Shaping a minibinder against an integron gene cassette protein

An aspartate flanked by two cysteines was the most distinctive residue of this site. It lay in a loop of the target, an integron gene cassette protein from Desulfovibrionaceae, and faced a three-helix binder of 73 residues. All structures were computed, so every effect on binding is a prediction, not a measurement.

Target: MNDIRITATLSLDEKHPDDAYLDFNLSVDGQYLHEVNVYVDPVALVTSSTISGEFFIYTCDCGNPACQGIDDGVVISHTPDSVIWRLKNPISWPTDEPRPDWAHDAEFTFSKANYVQQVATSLDHAKRLVKGFRPSNKIWVGPDLTIEGLLALEMPMHGGFFVPEPDEYAVH

Starting binder: NHRQWRKEDPAGYRRFVQDQLAGLQRQLRAAEAEYERLVAAGAPKAEVRAARHEVRKYQYFVMVDEGFLAGHP

Structure prediction before any mutation:
Amino acid sequence: MNDIRITATLSLDEKHPDDAYLDFNLSVDGQYLHEVNVYVDPVALVTSSTISGEFFIYTCDCGNPACQGIDDGVVISHTPDSVIWRLKNPISWPTDEPRPDWAHDAEFTFSKANYVQQVATSLDHAKRLVKGFRPSNKIWVGPDLTIEGLLALEMPMHGGFFVPEPDEYAVH
Amino acid sequence: NHRQWRKEDPAGYRRFVQDQLAGLQRQLRAAEAEYERLVAAGAPKAEVRAARHEVRKYQYFVMVDEGFLAGHP
Repeated sequence: MNDIRITATLSLDEKHPDDAYLDFNLSVDGQYLHEVNVYVDPVALVTSSTISGEFFIYTCDCGNPACQGIDDGVVISHTPDSVIWRLKNPISWPTDEPRPDWAHDAEFTFSKANYVQQVATSLDHAKRLVKGFRPSNKIWVGPDLTIEGLLALEMPMHGGFFVPEPDEYAVH
Repeated sequence: NHRQWRKEDPAGYRRFVQDQLAGLQRQLRAAEAEYERLVAAGAPKAEVRAARHEVRKYQYFVMVDEGFLAGHP
């Protein structure tokens, strides 16, 4: 099985030290799957913990994946014990660097327990960072996410939400 | 870094989004035309579904930029 690791960081704006940025960092088998300036979306991560579908886990800090040349989302499917990612030619790669094998068509299989734990732990950490920062009212947490929205974001209740994917977004 | 650009030059960033939206609208029209062509040709269902997916994708990208422009006059 592949290994997913998700961490949260808070960094200061170099020009406006009262301003901060909350970012989520995601690696698979110890490698980042994206160039710098890609935003990892915590709402997509939380939703994908229980729902199969196509998710823009990777997007732009502007809110539009097209800005980063991200033409396809991550196709995410669930089995009883695993979460499966299919990453289809997902991310611009510098033309002067060798592409890793996964930068084309890639499939990763995570244990569901580890996937859920990494999402939940990173979200909890992000909430602690936001609550601990002063002045906290100037923290950027996402292009369409407020501090209040982040603090209210919860892992879905087990058995409380079950939505079948439309066939055009599902991966088998 | 778009979050920094938007902070430091909001008018310039807004012009960038307007230009991007125009390009995405052209891509949406092209995706719609390809979908209509495949439907009219009686193309295999898998091809029609893939073309429909491209239409929905560009509809989403357009919606994001339209939402930004509506909220930041």

Binder helix 1 met that aspartate, target D61, and the acidic target residues D13, D19 and D23. Helix 3 covered target F56 and P65. Each mutant was made from the best design so far and compared with it, and all mutations were in the binder.

When H2->R, F61->W and V64->K were introduced, predicted binding weakened greatly. H2 had rested on the target's cysteines, F61 on target F56, P65 and A66, and V64 on target N64. Larger side chains may have crowded these spots, but no reliable pose emerged.

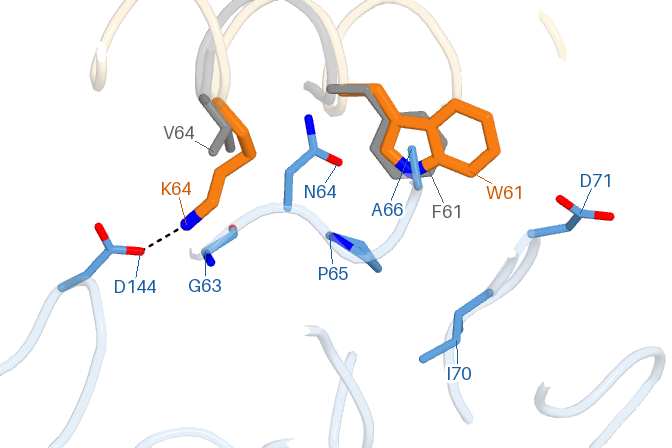
F61->W and V64->K near target N64, P65 and A66, with old side chains gray, new ones orange and target residues blue. Each close-up shows one of several predicted models, with close polar atoms joined by dashes; the text follows the consensus of the predictions, so the two can differ.

The prediction for Y13->Q, Y60->G and F61->V was a large loss, again without a trustworthy pose. Y13 had only grazed target C62, but Y60 and F61 had both covered target F56 and P65. Removing their rings probably stripped away a hydrophobic anchor.

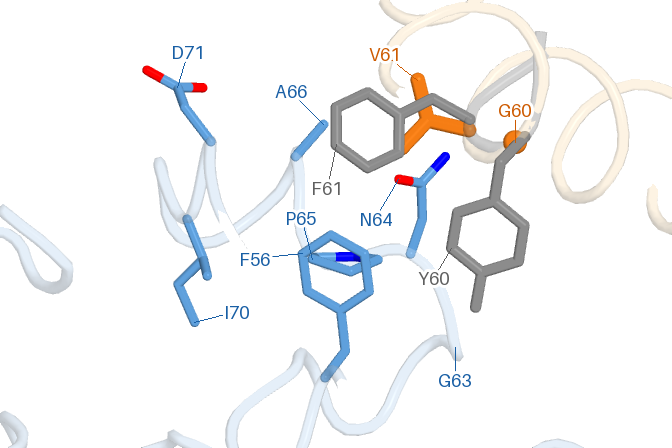
Y60->G and F61->V, laid onto the earlier pose, near target F56 and P65.

The mutant with N1->S, K7->E and R56->S was predicted to bind far more loosely. S1 hydrogen-bonded to target D61, but K7's salt bridges to target D13 and D19 vanished, as did R56's to target E168 and R3's to target D23. Glutamate at position 7 was probably repelled by the aspartates.

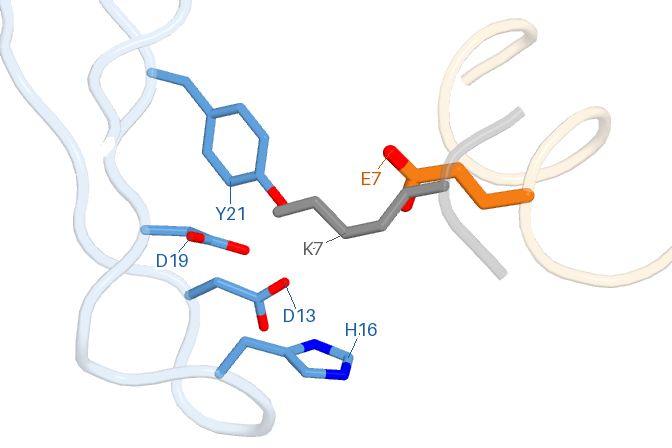
K7->E near target D13, H16, D19 and Y21.

R3->Q, F16->I and V64->S made the modelled binder far less sticky and left its placement uncertain. R3 had lain against target Y21, D61 and W140 while pairing with target D23, which neutral glutamine could not fully imitate. Binder F16 and V64 had touched target C67 and N64, so the blame could be shared.

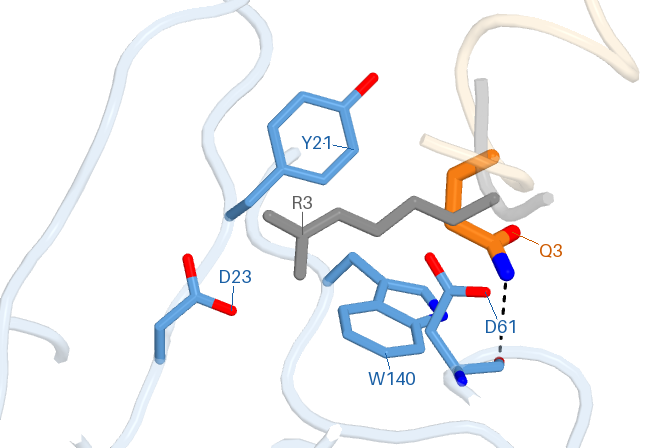
R3->Q near target Y21, D23, D61 and W140.

Predicted binding after N1->S, Q20->R and G67->K improved. Position 1 still only brushed target D61. In helix 2, R20 settled against target N64, which glutamine had merely skimmed, and in helix 3, K67 bridged to target D144 where glycine had made no steady contact. Added positive charge plausibly suited this acidic surface. All three mutations were kept.

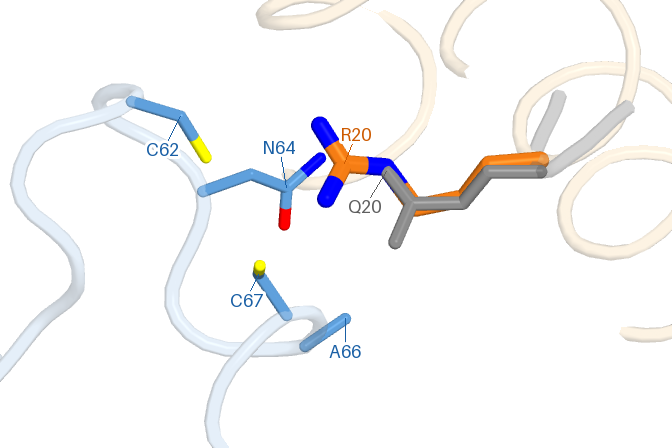
Q20->R near target C62, N64, A66 and C67.

Following Y60->E, F61->W and V64->N, the complex was predicted to be much less stable. W61 retained the old ring's packing partners, but E60 lost tyrosine's hold on target F56, P65 and F161, and position 64 loosened from target G63 and N64. K67's salt bridge also broke. A carboxylate seemed a poor match for the aromatic patch.

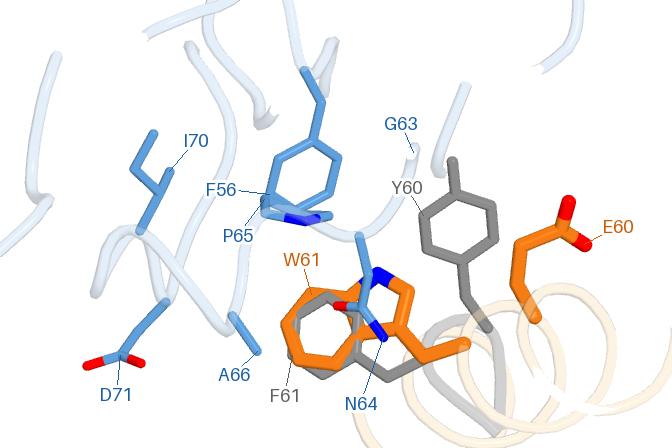
Y60->E and F61->W near target F56, N64 and P65.

With Q4->E, K7->R and V48->I introduced, computed binding was essentially unchanged. R7 preserved lysine's bridges to target D13 and D19. E4 gave up hydrogen bonds to target D13 and Y21 and put a like charge beside the former. Position 48 stayed off the interface.

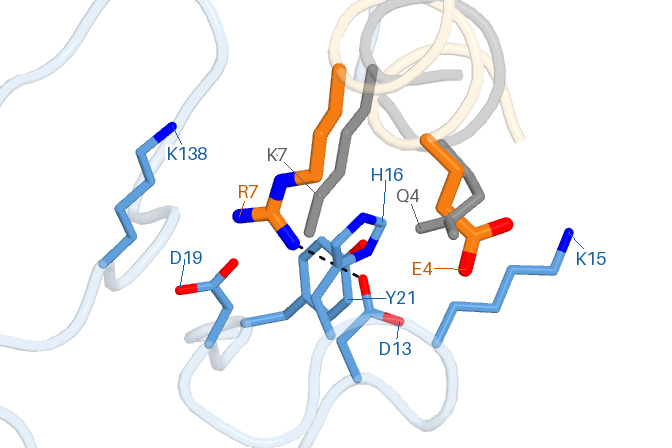
Q4->E and K7->R near target D13, D19 and Y21.

The prediction for K7->R, K45->Q and R56->K was no real change. R7 bridged to target D19 but no longer to target D13. Position 45 made no steady contact and position 56 only a fleeting one, so these swaps had little to disturb.

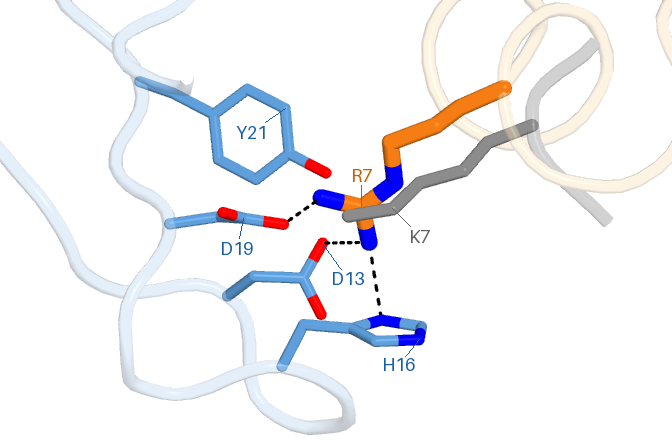
K7->R near target D13, H16 and D19.

E8->N, R52->N and K57->F gave a looser predicted binder. N8 traded a salt bridge with target K15 for a hydrogen bond to target H16, and N52 hardly reached the target. F57 leaned on target E54, F56, F161 and V163 but lost lysine's hydrogen bond to the backbone of target D71. The new packing apparently did not repay the polar losses.

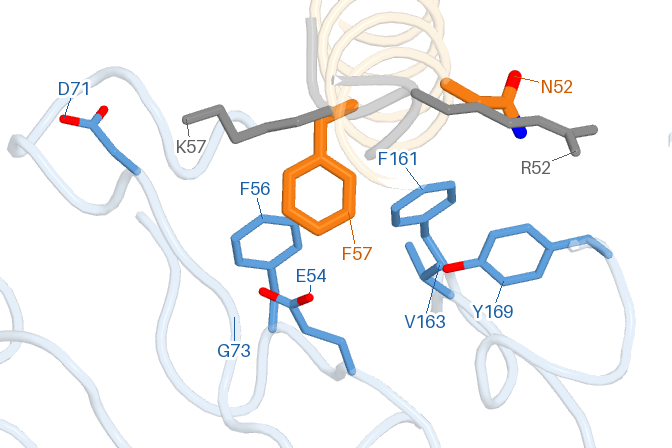
K57->F and R52->N near target F56, D71, F161 and Y169.

Q4->E, K7->R and R56->K left the modelled binder about as sticky as before. R7 bridged to target D13 alone and hydrogen-bonded to target H16 and Y21, perhaps offsetting E4's approach to target D13 and the loss of E8's salt bridge. K56 remained marginal.

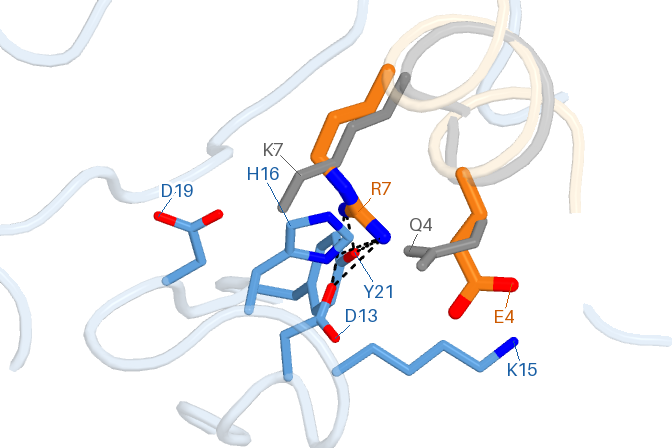
Q4->E and K7->R near target D13, H16 and Y21.

Predicted binding after E8->D, R20->W and V64->S deteriorated sharply. D8 kept the bridge to target K15. W20 lay on target A66 and C67 instead of target N64, while S64 exchanged valine's packing for a hydrogen bond to the backbone of target G63. Losing either arginine's charge or valine's nonpolar surface could have been costly.

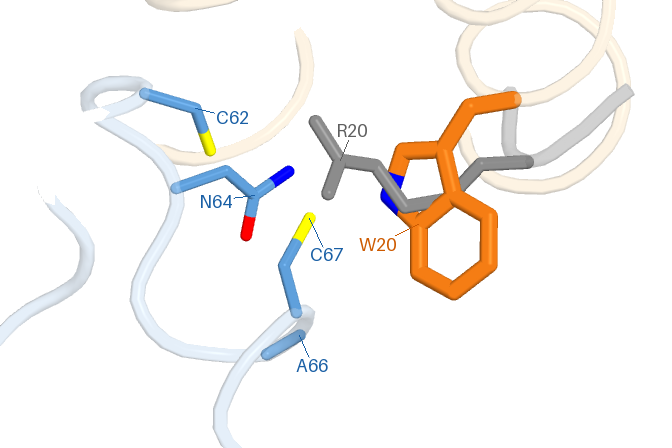
R20->W near target N64, A66 and C67.

Following S1->H, R49->N and R52->K, the computed complex was about equally stable. H1 reached further than serine, hydrogen-bonding to target N37 and D61, while positions 49 and 52 had scarcely engaged the target and now made no steady contact. New bonds at an exposed chain end may have been worth little.

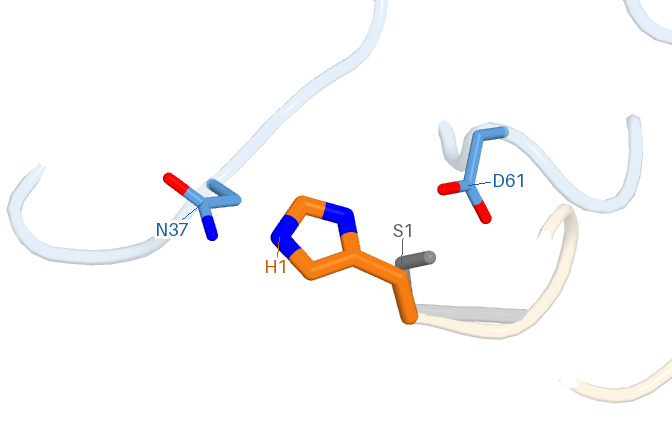
S1->H near target N37 and D61.

When Q4->E, A31->D and R56->K were introduced, predicted binding improved. E4 lost glutamine's hydrogen bonds, D31 lay away from the target, and K56 only brushed target P164, so their own contacts did not explain it. Elsewhere, K57 gained a bridge to target D72 and K67 packed against target D144. This became the best design so far.

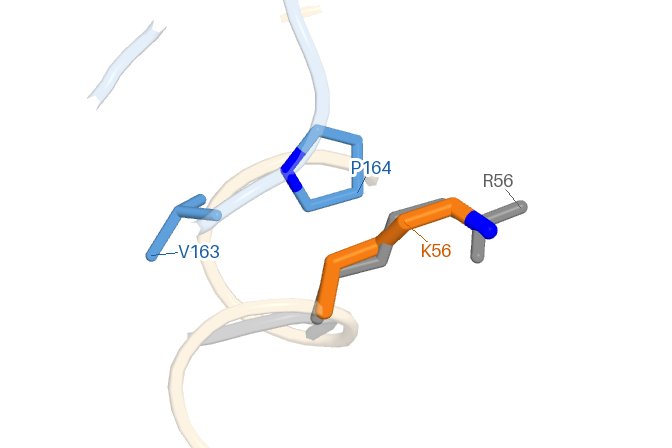
R56->K near target V163 and P164.

The prediction for K7->R, K45->Q and G71->I was a loss. R7 kept both aspartate bridges and added a hydrogen bond to target Y21, while neither Q45 nor I71 engaged the target. The contacts offered no clear cause.

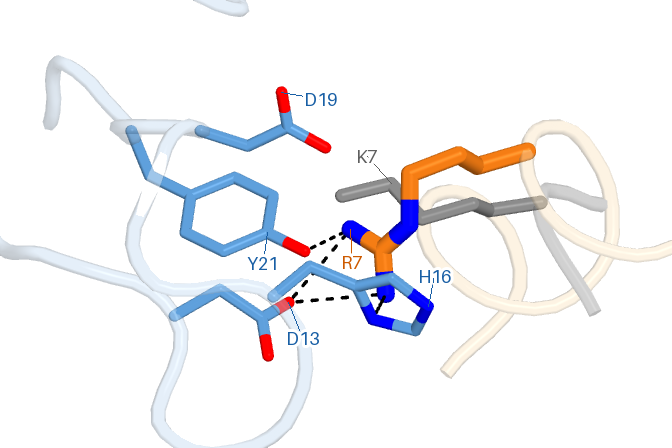
K7->R near target D13, D19 and Y21.

The mutant with R3->K, R20->T and Y60->I was expected to bind far more loosely. K3 retained most of arginine's contacts but lacked the bridge to target D23. T20 left target N64, and I60 held target F161 but not F56 or P65. K7 also lost its bridge to target D13. Reduced reach at all three positions was a plausible cause.

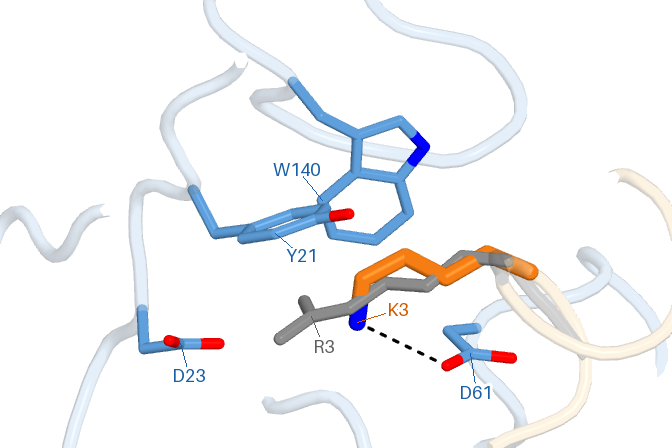
R3->K near target Y21, D23, D61 and W140.

R6->M, K7->R and G71->I made the modelled binder stickier, and the pose shifted. Position 6 went from grazing target P143 to grazing target W140. R7 bridged to target D13 and hydrogen-bonded to target Y21 and the backbone of target A20. I71 packed against target D144, L145 and T146, where glycine had offered nothing, and R20 moved onto target C62. Since K7->R and G71->I had fared worse alongside K45->Q, their value seemed to depend on context, perhaps the new pose. All three were carried forward.

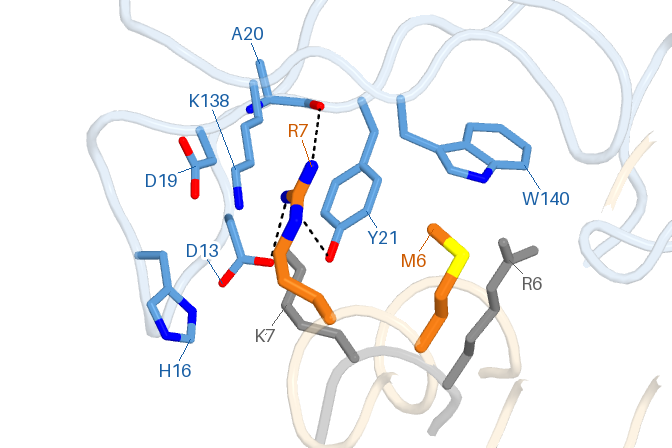
R6->M and K7->R near target D13, A20, Y21 and W140.

Predicted binding after R7->I, K45->Y and I71->V deteriorated. I7 touched target H16 and Y21 but could form neither arginine's salt bridge nor its hydrogen bonds. The shorter V71 lost its footing on target D144 to T146, and Y45 stayed clear of the target. Both lost grips probably mattered.

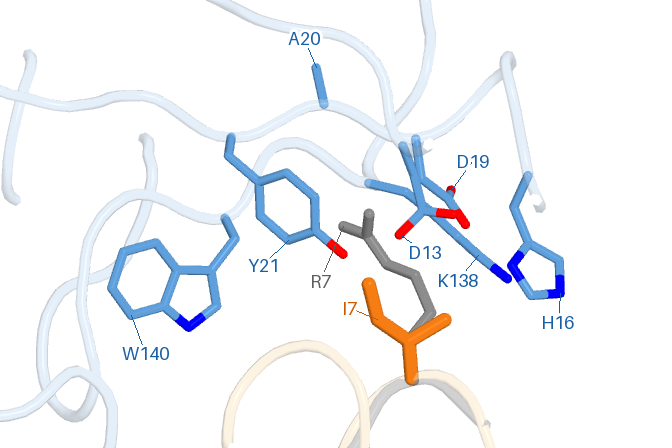
R7->I near target D13, H16, A20 and Y21.

The best design overall carried N1->S, Q4->E, R6->M, K7->R, Q20->R, A31->D, R56->K, G67->K and G71->I. It had a confident modelled interface and was predicted to bind far better than the start.

Final binder: SHREWMREDPAGYRRFVQDRLAGLQRQLRADEAEYERLVAAGAPKAEVRAARHEVKKYQYFVMVDEKFLAIHP

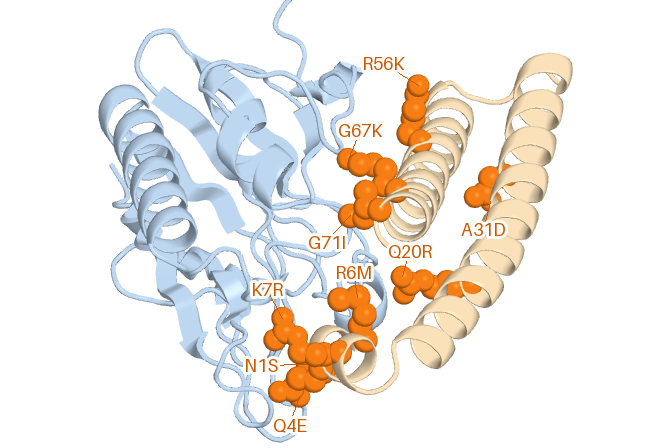
The final complex, with the target pale blue, the binder pale orange and side chains differing from the start as orange spheres.

Because mutations came in groups, the lessons for single positions remained inferences. In helix 1, the predictions favored H2 against target D61 and its neighboring cysteines, arginine at 3 spanning target Y21, D23, D61 and W140, and lysine or arginine at 7 facing target D13 and D19. In helix 2 they favored R20 beside the target's cysteine loop.

In helix 3, the models preferred aromatic Y60 and F61 over target F56, P65 and F161, a small nonpolar V64, and lysines at 57 and 67 near target D71 and D144. Isoleucine at 71 was useful only where the pose let it reach the target. The predictions argued against an acidic or nonpolar residue at 7, against giving up the arginines at 3 and 20 or the rings at 60 and 61, and against polar replacements at 64.